A helical surface that mixes exposed aromatic rings, flexible lysines and a glycine-rich loop poses a chemical problem: a binder must cover the nonpolar patches without stranding charges or backbone polar groups. Here that surface belongs to an HTH luxR-type domain-containing protein from the Terrabacteria group, and the binder is a nanobody. All structures and outcomes are computed, with no affinity measurement behind them.

Target sequence: MGRSLSQREIEILRHVALGETSKEIAIALGIGERTVNWHIGKAFHKLGAGSRAEAVALAMEQGIVRRPHDSRTEP

Starting nanobody: QVQLQESGGGLVQAGGSLRLSCAASGTTVSDNYPGWYRQAPGKEREFVATISPGGDTLYADSVKGRFTISRDNAKNTVYLQMNSLKPEDTAVYYCAVLDPSSGWRMYWGQGTQVTVSS

Backbone model:
Amino acid sequence: MGRSLSQREIEILRHVALGETSKEIAIALGIGERTVNWHIGKAFHKLGAGSRAEAVALAMEQGIVRRPHDSRTEP
Amino acid sequence: QVQLQESGGGLVQAGGSLRLSCAASGTTVSDNYPGWYRQAPGKEREFVATISPGGDTLYADSVKGRFTISRDNAKNTVYLQMNSLKPEDTAVYYCAVLDPSSGWRMYWGQGTQVTVSS
Repeated sequence: MGRSLSQREIEILRHVALGETSKEIAIALGIGERTVNWHIGKAFHKLGAGSRAEAVALAMEQGIVRRPHDSRTEP
Repeated sequence: QVQLQESGGGLVQAGGSLRLSCAASGTTVSDNYPGWYRQAPGKEREFVATISPGGDTLYADSVKGRFTISRDNAKNTVYLQMNSLKPEDTAVYYCAVLDPSSGWRMYWGQGTQVTVSS
């Protein structure tokens, strides 16, 4: 089993990668901001990320998150 | 600025117990996501435990039931109680604090050695 990220943690990481704040994510998902922060905290610790940028990079490396134009299909 | 000072490491026999402490300054452990990591020789640093501002905890599978993370907010200090220690728990243990207000930066201590002999 990889990092054992939950489906909720993965969903929240996708929002984090888009630059959304915890408050914005909470509104989008209909949950409390404290709950969002706990999921972010768990995800970051499971990834071993030491910054927001590192967390996004690790999530991209694992195929959890993609940029809209992150494609090598246009060579 | 942010400083994390670990203590409580040492040599202990298998089956024994040890409590690690991490005194924090420049950050408030009760508002953030403090945690513990460890790194054995020749291995990657691995997550051990974290505690949320609300008191929720998360543990690595390898330590569940044996290790307990806690904190003392008045002392701005995080603890790791390690029971039933095994030789494979031998590592340098690092305190860490993940801080949402700094853009989710993680701050690191210098580490304390734990050696478990058989």

Numbering is sequential along each chain, not by an antibody scheme. Substitutions are always in the binder, and each variant is built on and compared with the reference, the best design so far.

The first variant is Leu58→Asp/Met106→Arg. Leu58 in CDR2 rests against target Trp38, Lys42 and Lys46, while Met106 in CDR3 touches target His45 and shares a backbone hydrogen bond with Gly50. The pair is superior by the score and becomes the reference. Asp58 forms a salt bridge with Lys46, despite lying near the target's acidic Glu9. Arg106 keeps the Gly50 bond and adds hydrogen bonds to the backbone of target Gly48 and Ala49. Either new polar pairing could explain the gain.

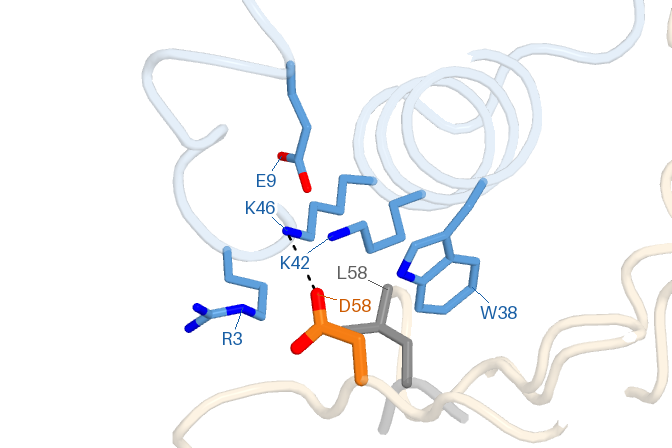
Leu58→Asp beside target Glu9, Trp38, Lys42 and Lys46, with the old side chain gray, the new one orange and target residues blue. Dashes in these pictures mark polar contacts in a single prediction; some don't hold up in repeat predictions, and the text doesn't count them.

Trp104→Phe shrinks a CDR3 ring that lies across target Asn37, Ile40, Gly41, Phe44 and Arg52. By the score, this variant is inferior. Phenylalanine retains the first four partners but loses Arg52 and a backbone hydrogen bond to target Ser51, suggesting that the larger indole spans this patch better.

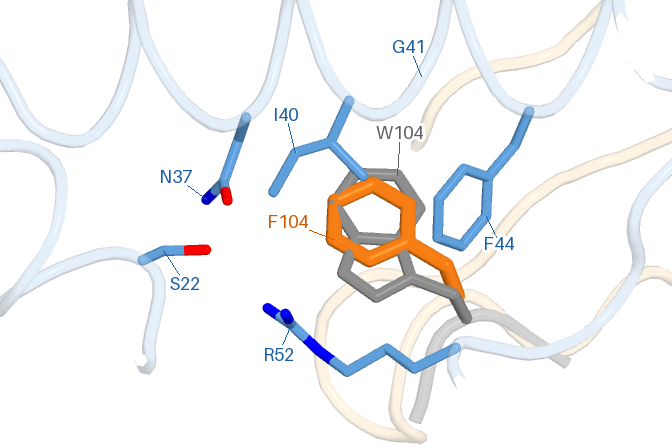
Trp104→Phe with target Asn37, Ile40, Gly41, Phe44 and Arg52.

Leu98→Asn/Gly103→Ser alters two CDR3 positions. Leu98 contacts target Gly41, Phe44 and His45, and Gly103 bonds backbone to backbone with target Arg52. The result is far inferior, with no reliably placed complex. A polar amide may suit the aromatic patch poorly, though serine could also disturb the loop.

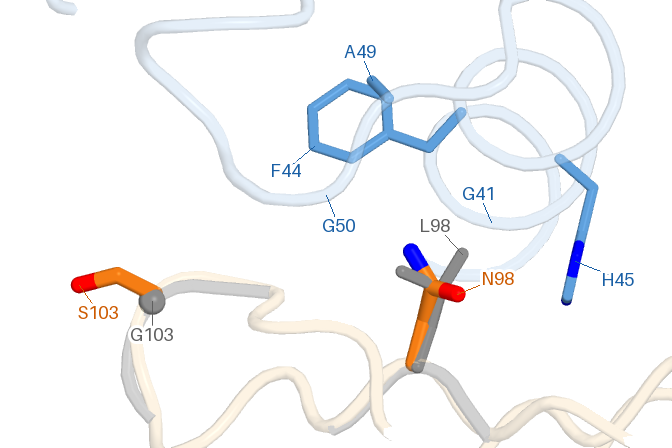
Leu98→Asn/Gly103→Ser near target Gly41, Phe44 and His45.

Thr57→Asn/Leu98→Ala trims the same leucine and replaces a CDR2 threonine that only grazes target Trp38. The score puts it far below the reference, and the binding mode is uncertain. Lost nonpolar bulk at position 98 is the likelier cause, since Thr57 contributes little contact.

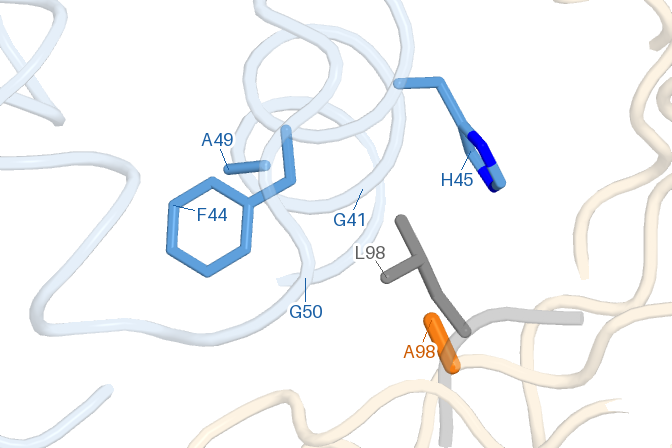
Leu98→Ala beside target Phe44 and His45.

Asp99→Leu removes a charge from a CDR3 position with no persistent target contact. This variant proves superior and is carried forward. Leucine makes no lasting contact either, so the interface does not explain the gain; an effect on the loop's own conformation is possible.

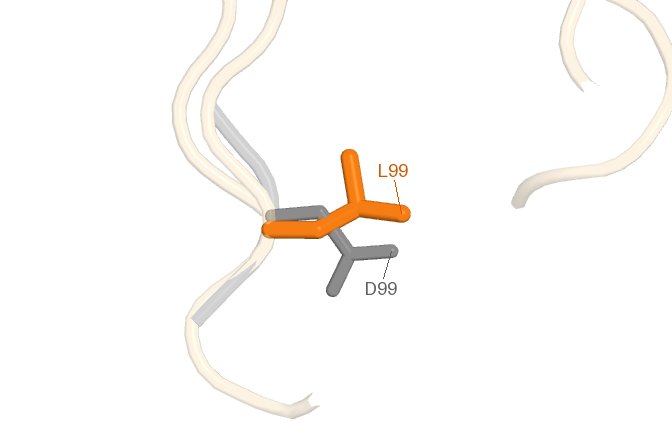
Asp99→Leu, with no target residue near enough to draw.

In Pro34→Leu/Thr50→Lys, the CDR1 proline brushes target His45, while the CDR2 threonine lies against target Trp38 and His45 and hydrogen-bonds to the latter. The variant is far inferior by the score and yields no dependable pose. A long cation may fit badly so near target Lys42, and losing proline may loosen CDR1.

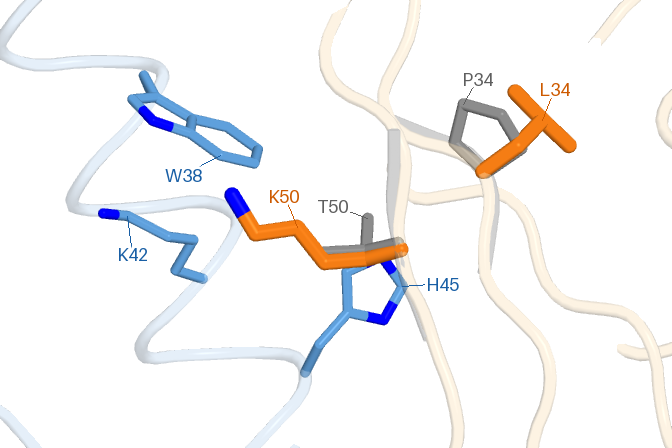
Pro34→Leu/Thr50→Lys overlaid on the earlier design's pose, with target Trp38, Lys42 and His45.

Next comes Leu98→Thr/Arg106→Asn. In the reference, Leu98 covers target Phe44 and His45, and Arg106 bonds to the backbone of target Gly48 and Gly50. Again the result is far inferior, and the model cannot settle on a complex. Both replacements are shorter and may fall short of their partners, but their effects cannot be separated.

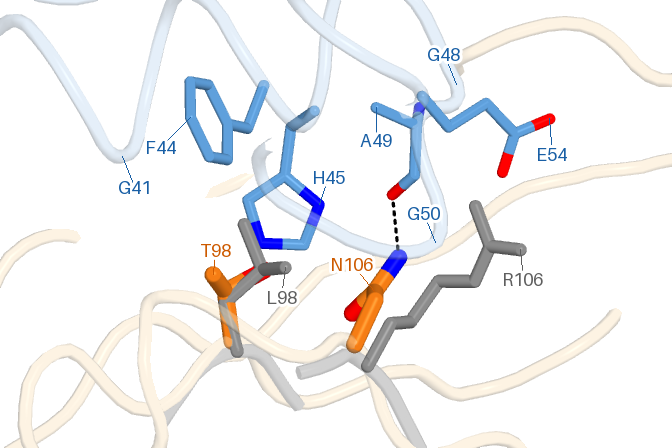
Leu98→Thr/Arg106→Asn with target Phe44, His45, Gly48 and Gly50.

Tyr33→Phe/Pro34→Asp changes adjacent CDR1 residues. Tyr33 sits on target Asn37 and Trp38 and bonds through its backbone to His45, which Pro34 scarcely reaches. This pair falls far below the reference. Phe33 preserves those contacts and adds Gly41, and Asp34 stays marginal, but binder Arg106 loses its backbone bond to target Gly50. The small contact changes hardly explain so large a drop; the missing hydroxyl or altered loop geometry may matter.

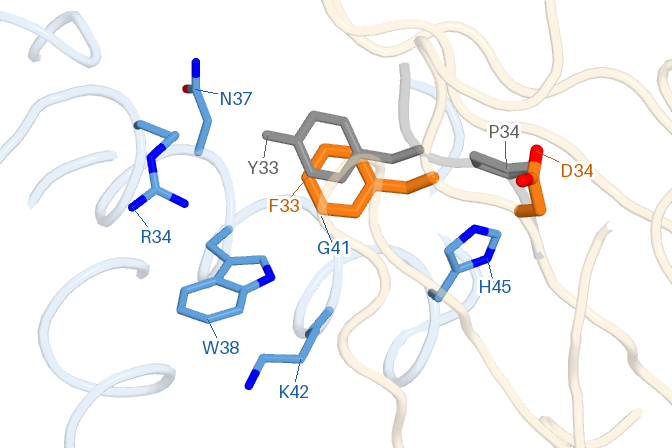
Tyr33→Phe/Pro34→Asp near target Asn37, Trp38, Gly41 and His45.

Ser52→Asp/Arg106→Lys replaces a CDR2 serine touching target Trp38 and the arginine bonded to the target's loop. The score rates it inferior. Lys106 keeps the loop bonds and adds one to Ala49. Asp52 still touches Trp38, and binder Pro53 gains contact with that ring as binder Asp56 loses it. A carboxylate beside the indole may be unfavorable, although lysine cannot be ruled out as the cause.

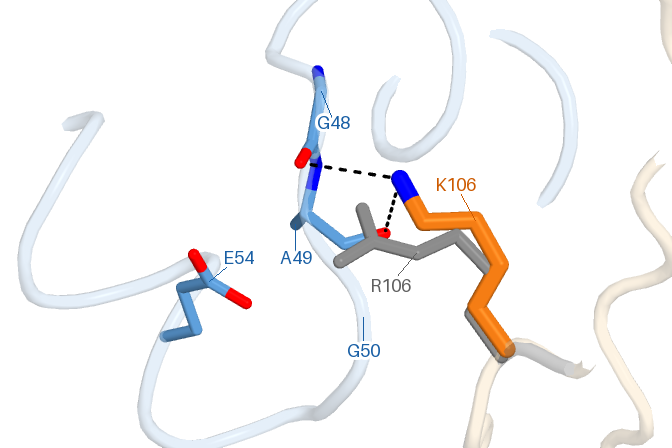
Arg106→Lys beside target Gly48, Ala49 and Gly50.

Gly54→Trp/Arg105→His involves two peripheral residues: Gly54 in CDR2 skims target Arg34, and Arg105 in CDR3 skims target Gly50. The variant is about level with the reference, which is retained. Trp54 now leans on Arg34, while His105 remains marginal. Added contact at this rim apparently brings little, unless the two substitutions offset each other.

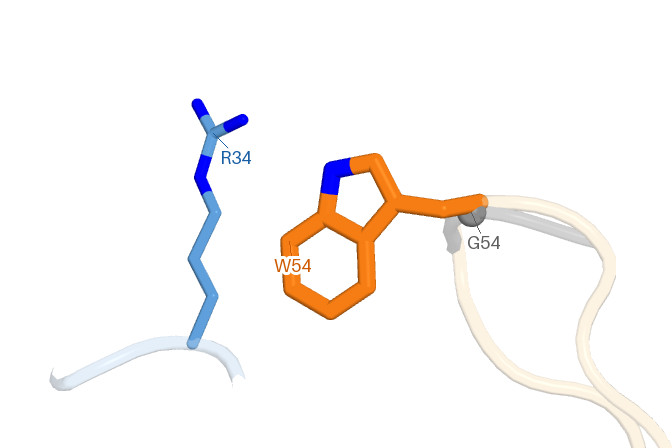
Gly54→Trp next to target Arg34.

Pro34→Val/Arg106→Trp exchanges the proline at the edge of target His45 and the arginine that engages target Gly48 and Gly50. By the score, it is far inferior. The pose shifts, with Trp106 lying on Phe44 and Gly50 and bonding to the Ala49 backbone, and Val34 making no stable contact. Binder Tyr33 and framework Tyr37 lose backbone-mediated bonds to His45. The new aromatic contact seems to come at the expense of that central anchoring, though either substitution could drive the shift.

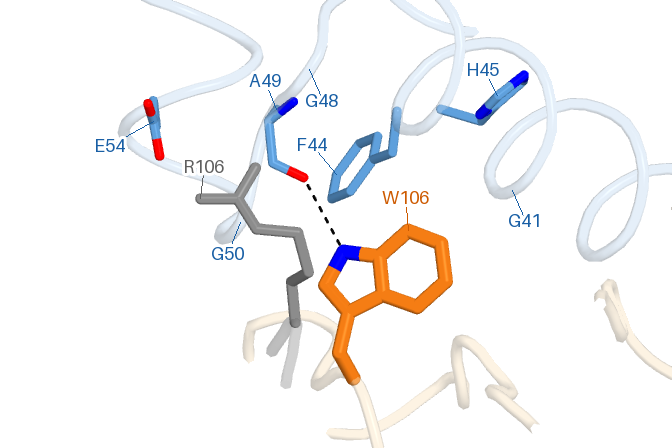
Arg106→Trp with target Phe44, His45, Ala49 and Gly50.

Leu98→Phe/Gly103→Met enlarges both the leucine on target Phe44 and His45 and the glycine bonded to target Arg52. The outcome is far inferior. Phe98 additionally reaches Gly50 and Met103 keeps the backbone bond, but binder Tyr33 and Tyr37 each lose a bond to His45, and binder Phe47 leaves target Lys46. A rigid ring at position 98 may crowd the center, with Met103 a possible contributor.

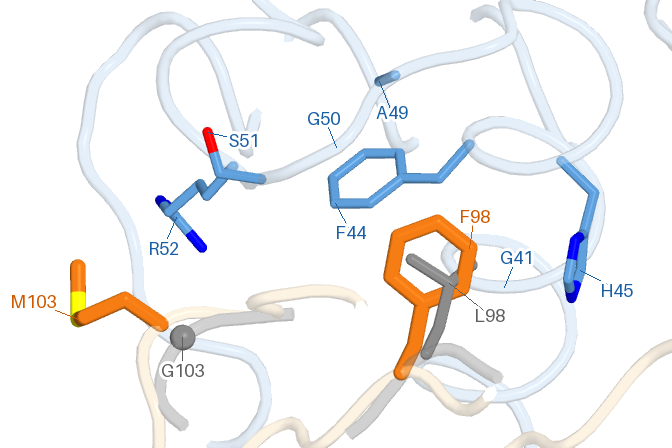
Leu98→Phe/Gly103→Met near target Phe44, His45, Gly50 and Arg52.

Ser52→Val/Asp56→Ser changes two CDR2 residues that both touch target Trp38. This variant is far superior by the score and takes over as the reference. Val52 contacts both Trp38 and Lys42, and Ser56 hydrogen-bonds to Lys42. Binder Asp58 gains a second salt bridge, to Lys42, binder Pro53 meets Trp38, and binder Tyr33 bonds to the target Asn37 backbone. Together the substitutions plausibly give the indole a less polar neighbor while positioning the lysine among polar partners.

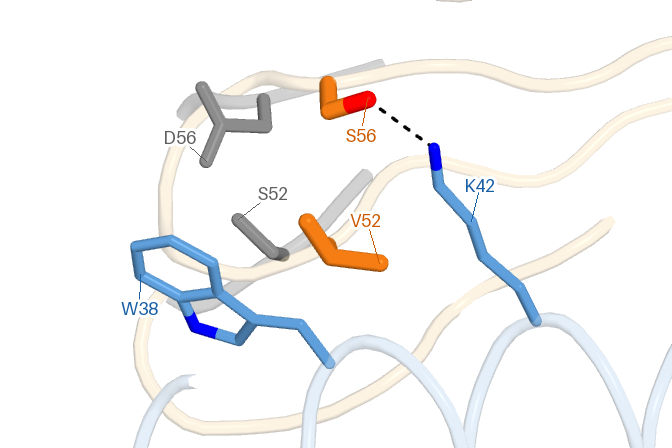
Ser52→Val/Asp56→Ser with target Trp38 and Lys42.

Gly35→Ile/Gly54→Phe adds side chains at a CDR1 glycine just reaching target His45 and a CDR2 glycine just reaching target Trp38. It ranks far inferior, without a trustworthy pose. Position 54 has already accepted tryptophan in an earlier background, so crowding by Ile35 is the stronger suspect.

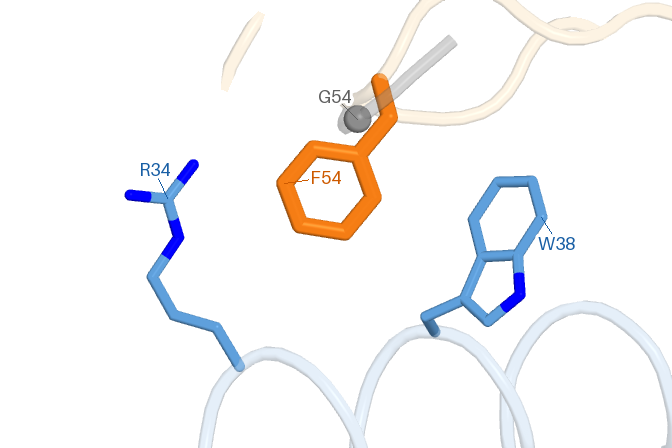
Gly54→Phe near target Arg34 and Trp38.

Gly35→Ser alone places a much smaller side chain at that glycine beside target His45. The score finds it far inferior too. Serine presses on His45, and binder Asp58 loses its salt bridge to target Lys42. There appears to be little room for any side chain here, which would also fit the isoleucine result.

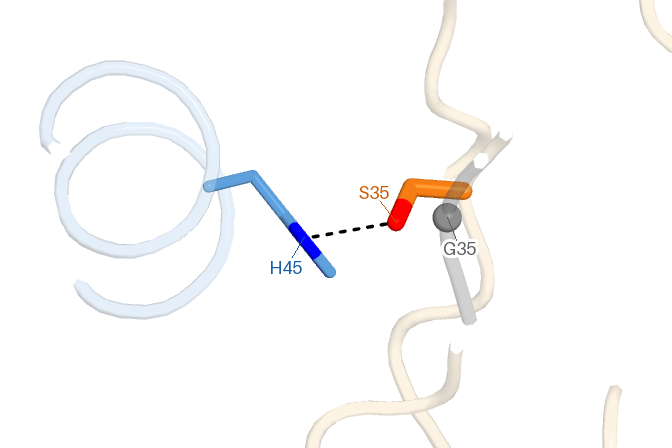
Gly35→Ser against target His45.

Tyr33→Ala removes a CDR1 ring that covers target Asn37, Trp38 and Gly41 and hydrogen-bonds to the Asn37 backbone. The variant is far inferior to the reference. Alanine keeps the Gly41 contact and its own backbone bond to His45, but no longer reaches Asn37 or Trp38. The phenol's surface and hydroxyl are the likely losses, and a new contact between binder Leu98 and Gly41 does not compensate.

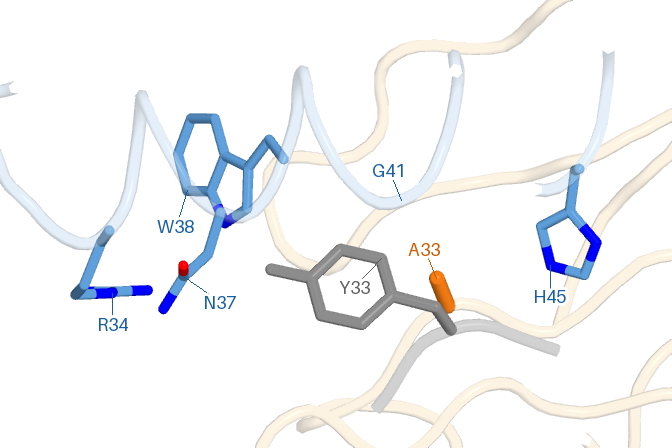
Tyr33→Ala with target Asn37, Trp38, Gly41 and His45.

Leu98→Met puts an unbranched side chain where leucine meets target Phe44 and His45. The two are roughly equivalent by the score, and leucine stays. Met98 keeps both partners and reaches Gly50, while binder Gly103 gains a backbone bond to target Arg52. A flexible nonpolar residue of about leucine's size seems sufficient, consistent with the poor showing of variants carrying smaller, polar or aromatic replacements.

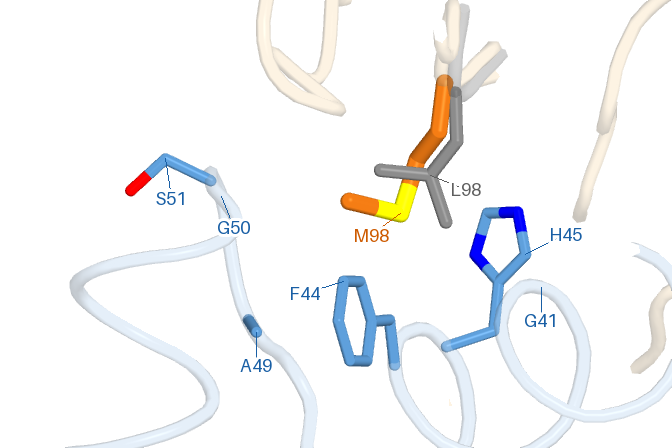
Leu98→Met beside target Phe44, His45 and Gly50.

Asp58→Tyr replaces the CDR2 carboxylate that bridges target Lys42 and Lys46 and lies near target Glu9. It comes out far inferior, and no convincing complex is predicted. Pairing with the lysines probably outweighs any repulsion from Glu9. Since the starting design accommodates neutral leucine here, the ring's bulk may also contribute.

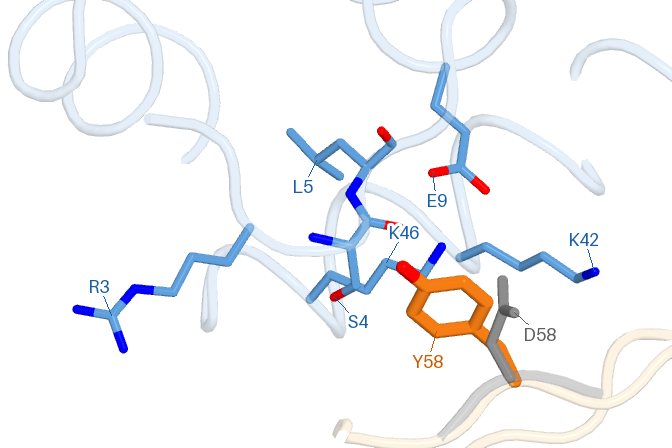
Asp58→Tyr overlaid on the earlier design's pose, with target Glu9, Lys42 and Lys46.

Gly54→Arg/Asp58→Tyr combines removal of that lysine-paired aspartate with a cation at the glycine bordering target Trp38. By the score this is likewise far inferior, and its placement is unresolved. Tyr58 alone gives the same result, so all that can be said of Arg54 is that it provides no rescue.

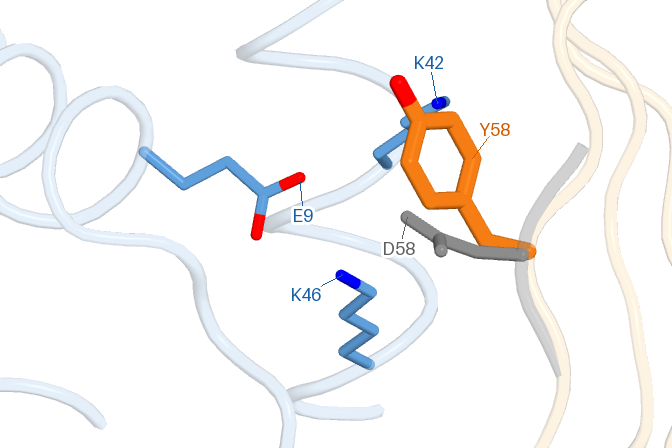
Asp58→Tyr overlaid on the earlier design's pose, near target Glu9, Lys42 and Lys46.

The best design overall carries Ser52→Val/Asp56→Ser/Leu58→Asp/Asp99→Leu/Met106→Arg. It is far superior to the start by the score, and its interface is predicted with confidence.

Final nanobody: QVQLQESGGGLVQAGGSLRLSCAASGTTVSDNYPGWYRQAPGKEREFVATIVPGGSTDYADSVKGRFTISRDNAKNTVYLQMNSLKPEDTAVYYCAVLLPSSGWRRYWGQGTQVTVSS

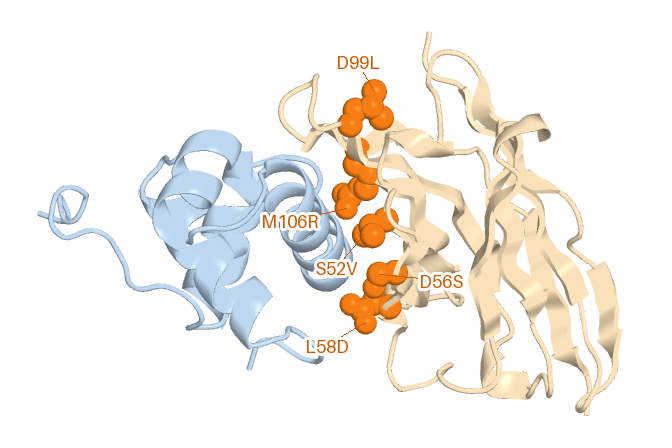
The final complex, with the target pale blue, the binder pale orange and side chains that differ from the start as orange spheres.

For this target, the predictions favor a binder that wraps the helix running from Asn37 to Lys46. Target His45 is surrounded by binder Tyr33, Tyr37, Phe47, Thr50 and Leu98, with a bare glycine at position 35. Large aromatics are preferred on the helix face, with Tyr33 over target Asn37 and Trp38, and Trp104 over target Ile40, Gly41 and Phe44. Position 98 suits leucine or methionine. In CDR2, the favored combination is nonpolar Val52 against target Trp38, hydroxyl-bearing Ser56 at Lys42, and acidic Asp58 pairing with both lysines. Position 106 does best with a long hydrogen-bond donor such as arginine reaching the target's loop backbone, and leucine is preferred to aspartate at 99 for reasons the contacts leave open.

The predictions disfavor a side chain at position 35, smaller residues at 33 or 104, and tyrosine at 58. Replacing Pro34, putting lysine at 50, and moving away from leucine-like size at 98 also look risky, although that evidence comes from paired substitutions. Extra contacts are not expected to improve binding if they disrupt the bonds around target His45 or the salt bridges to the lysines.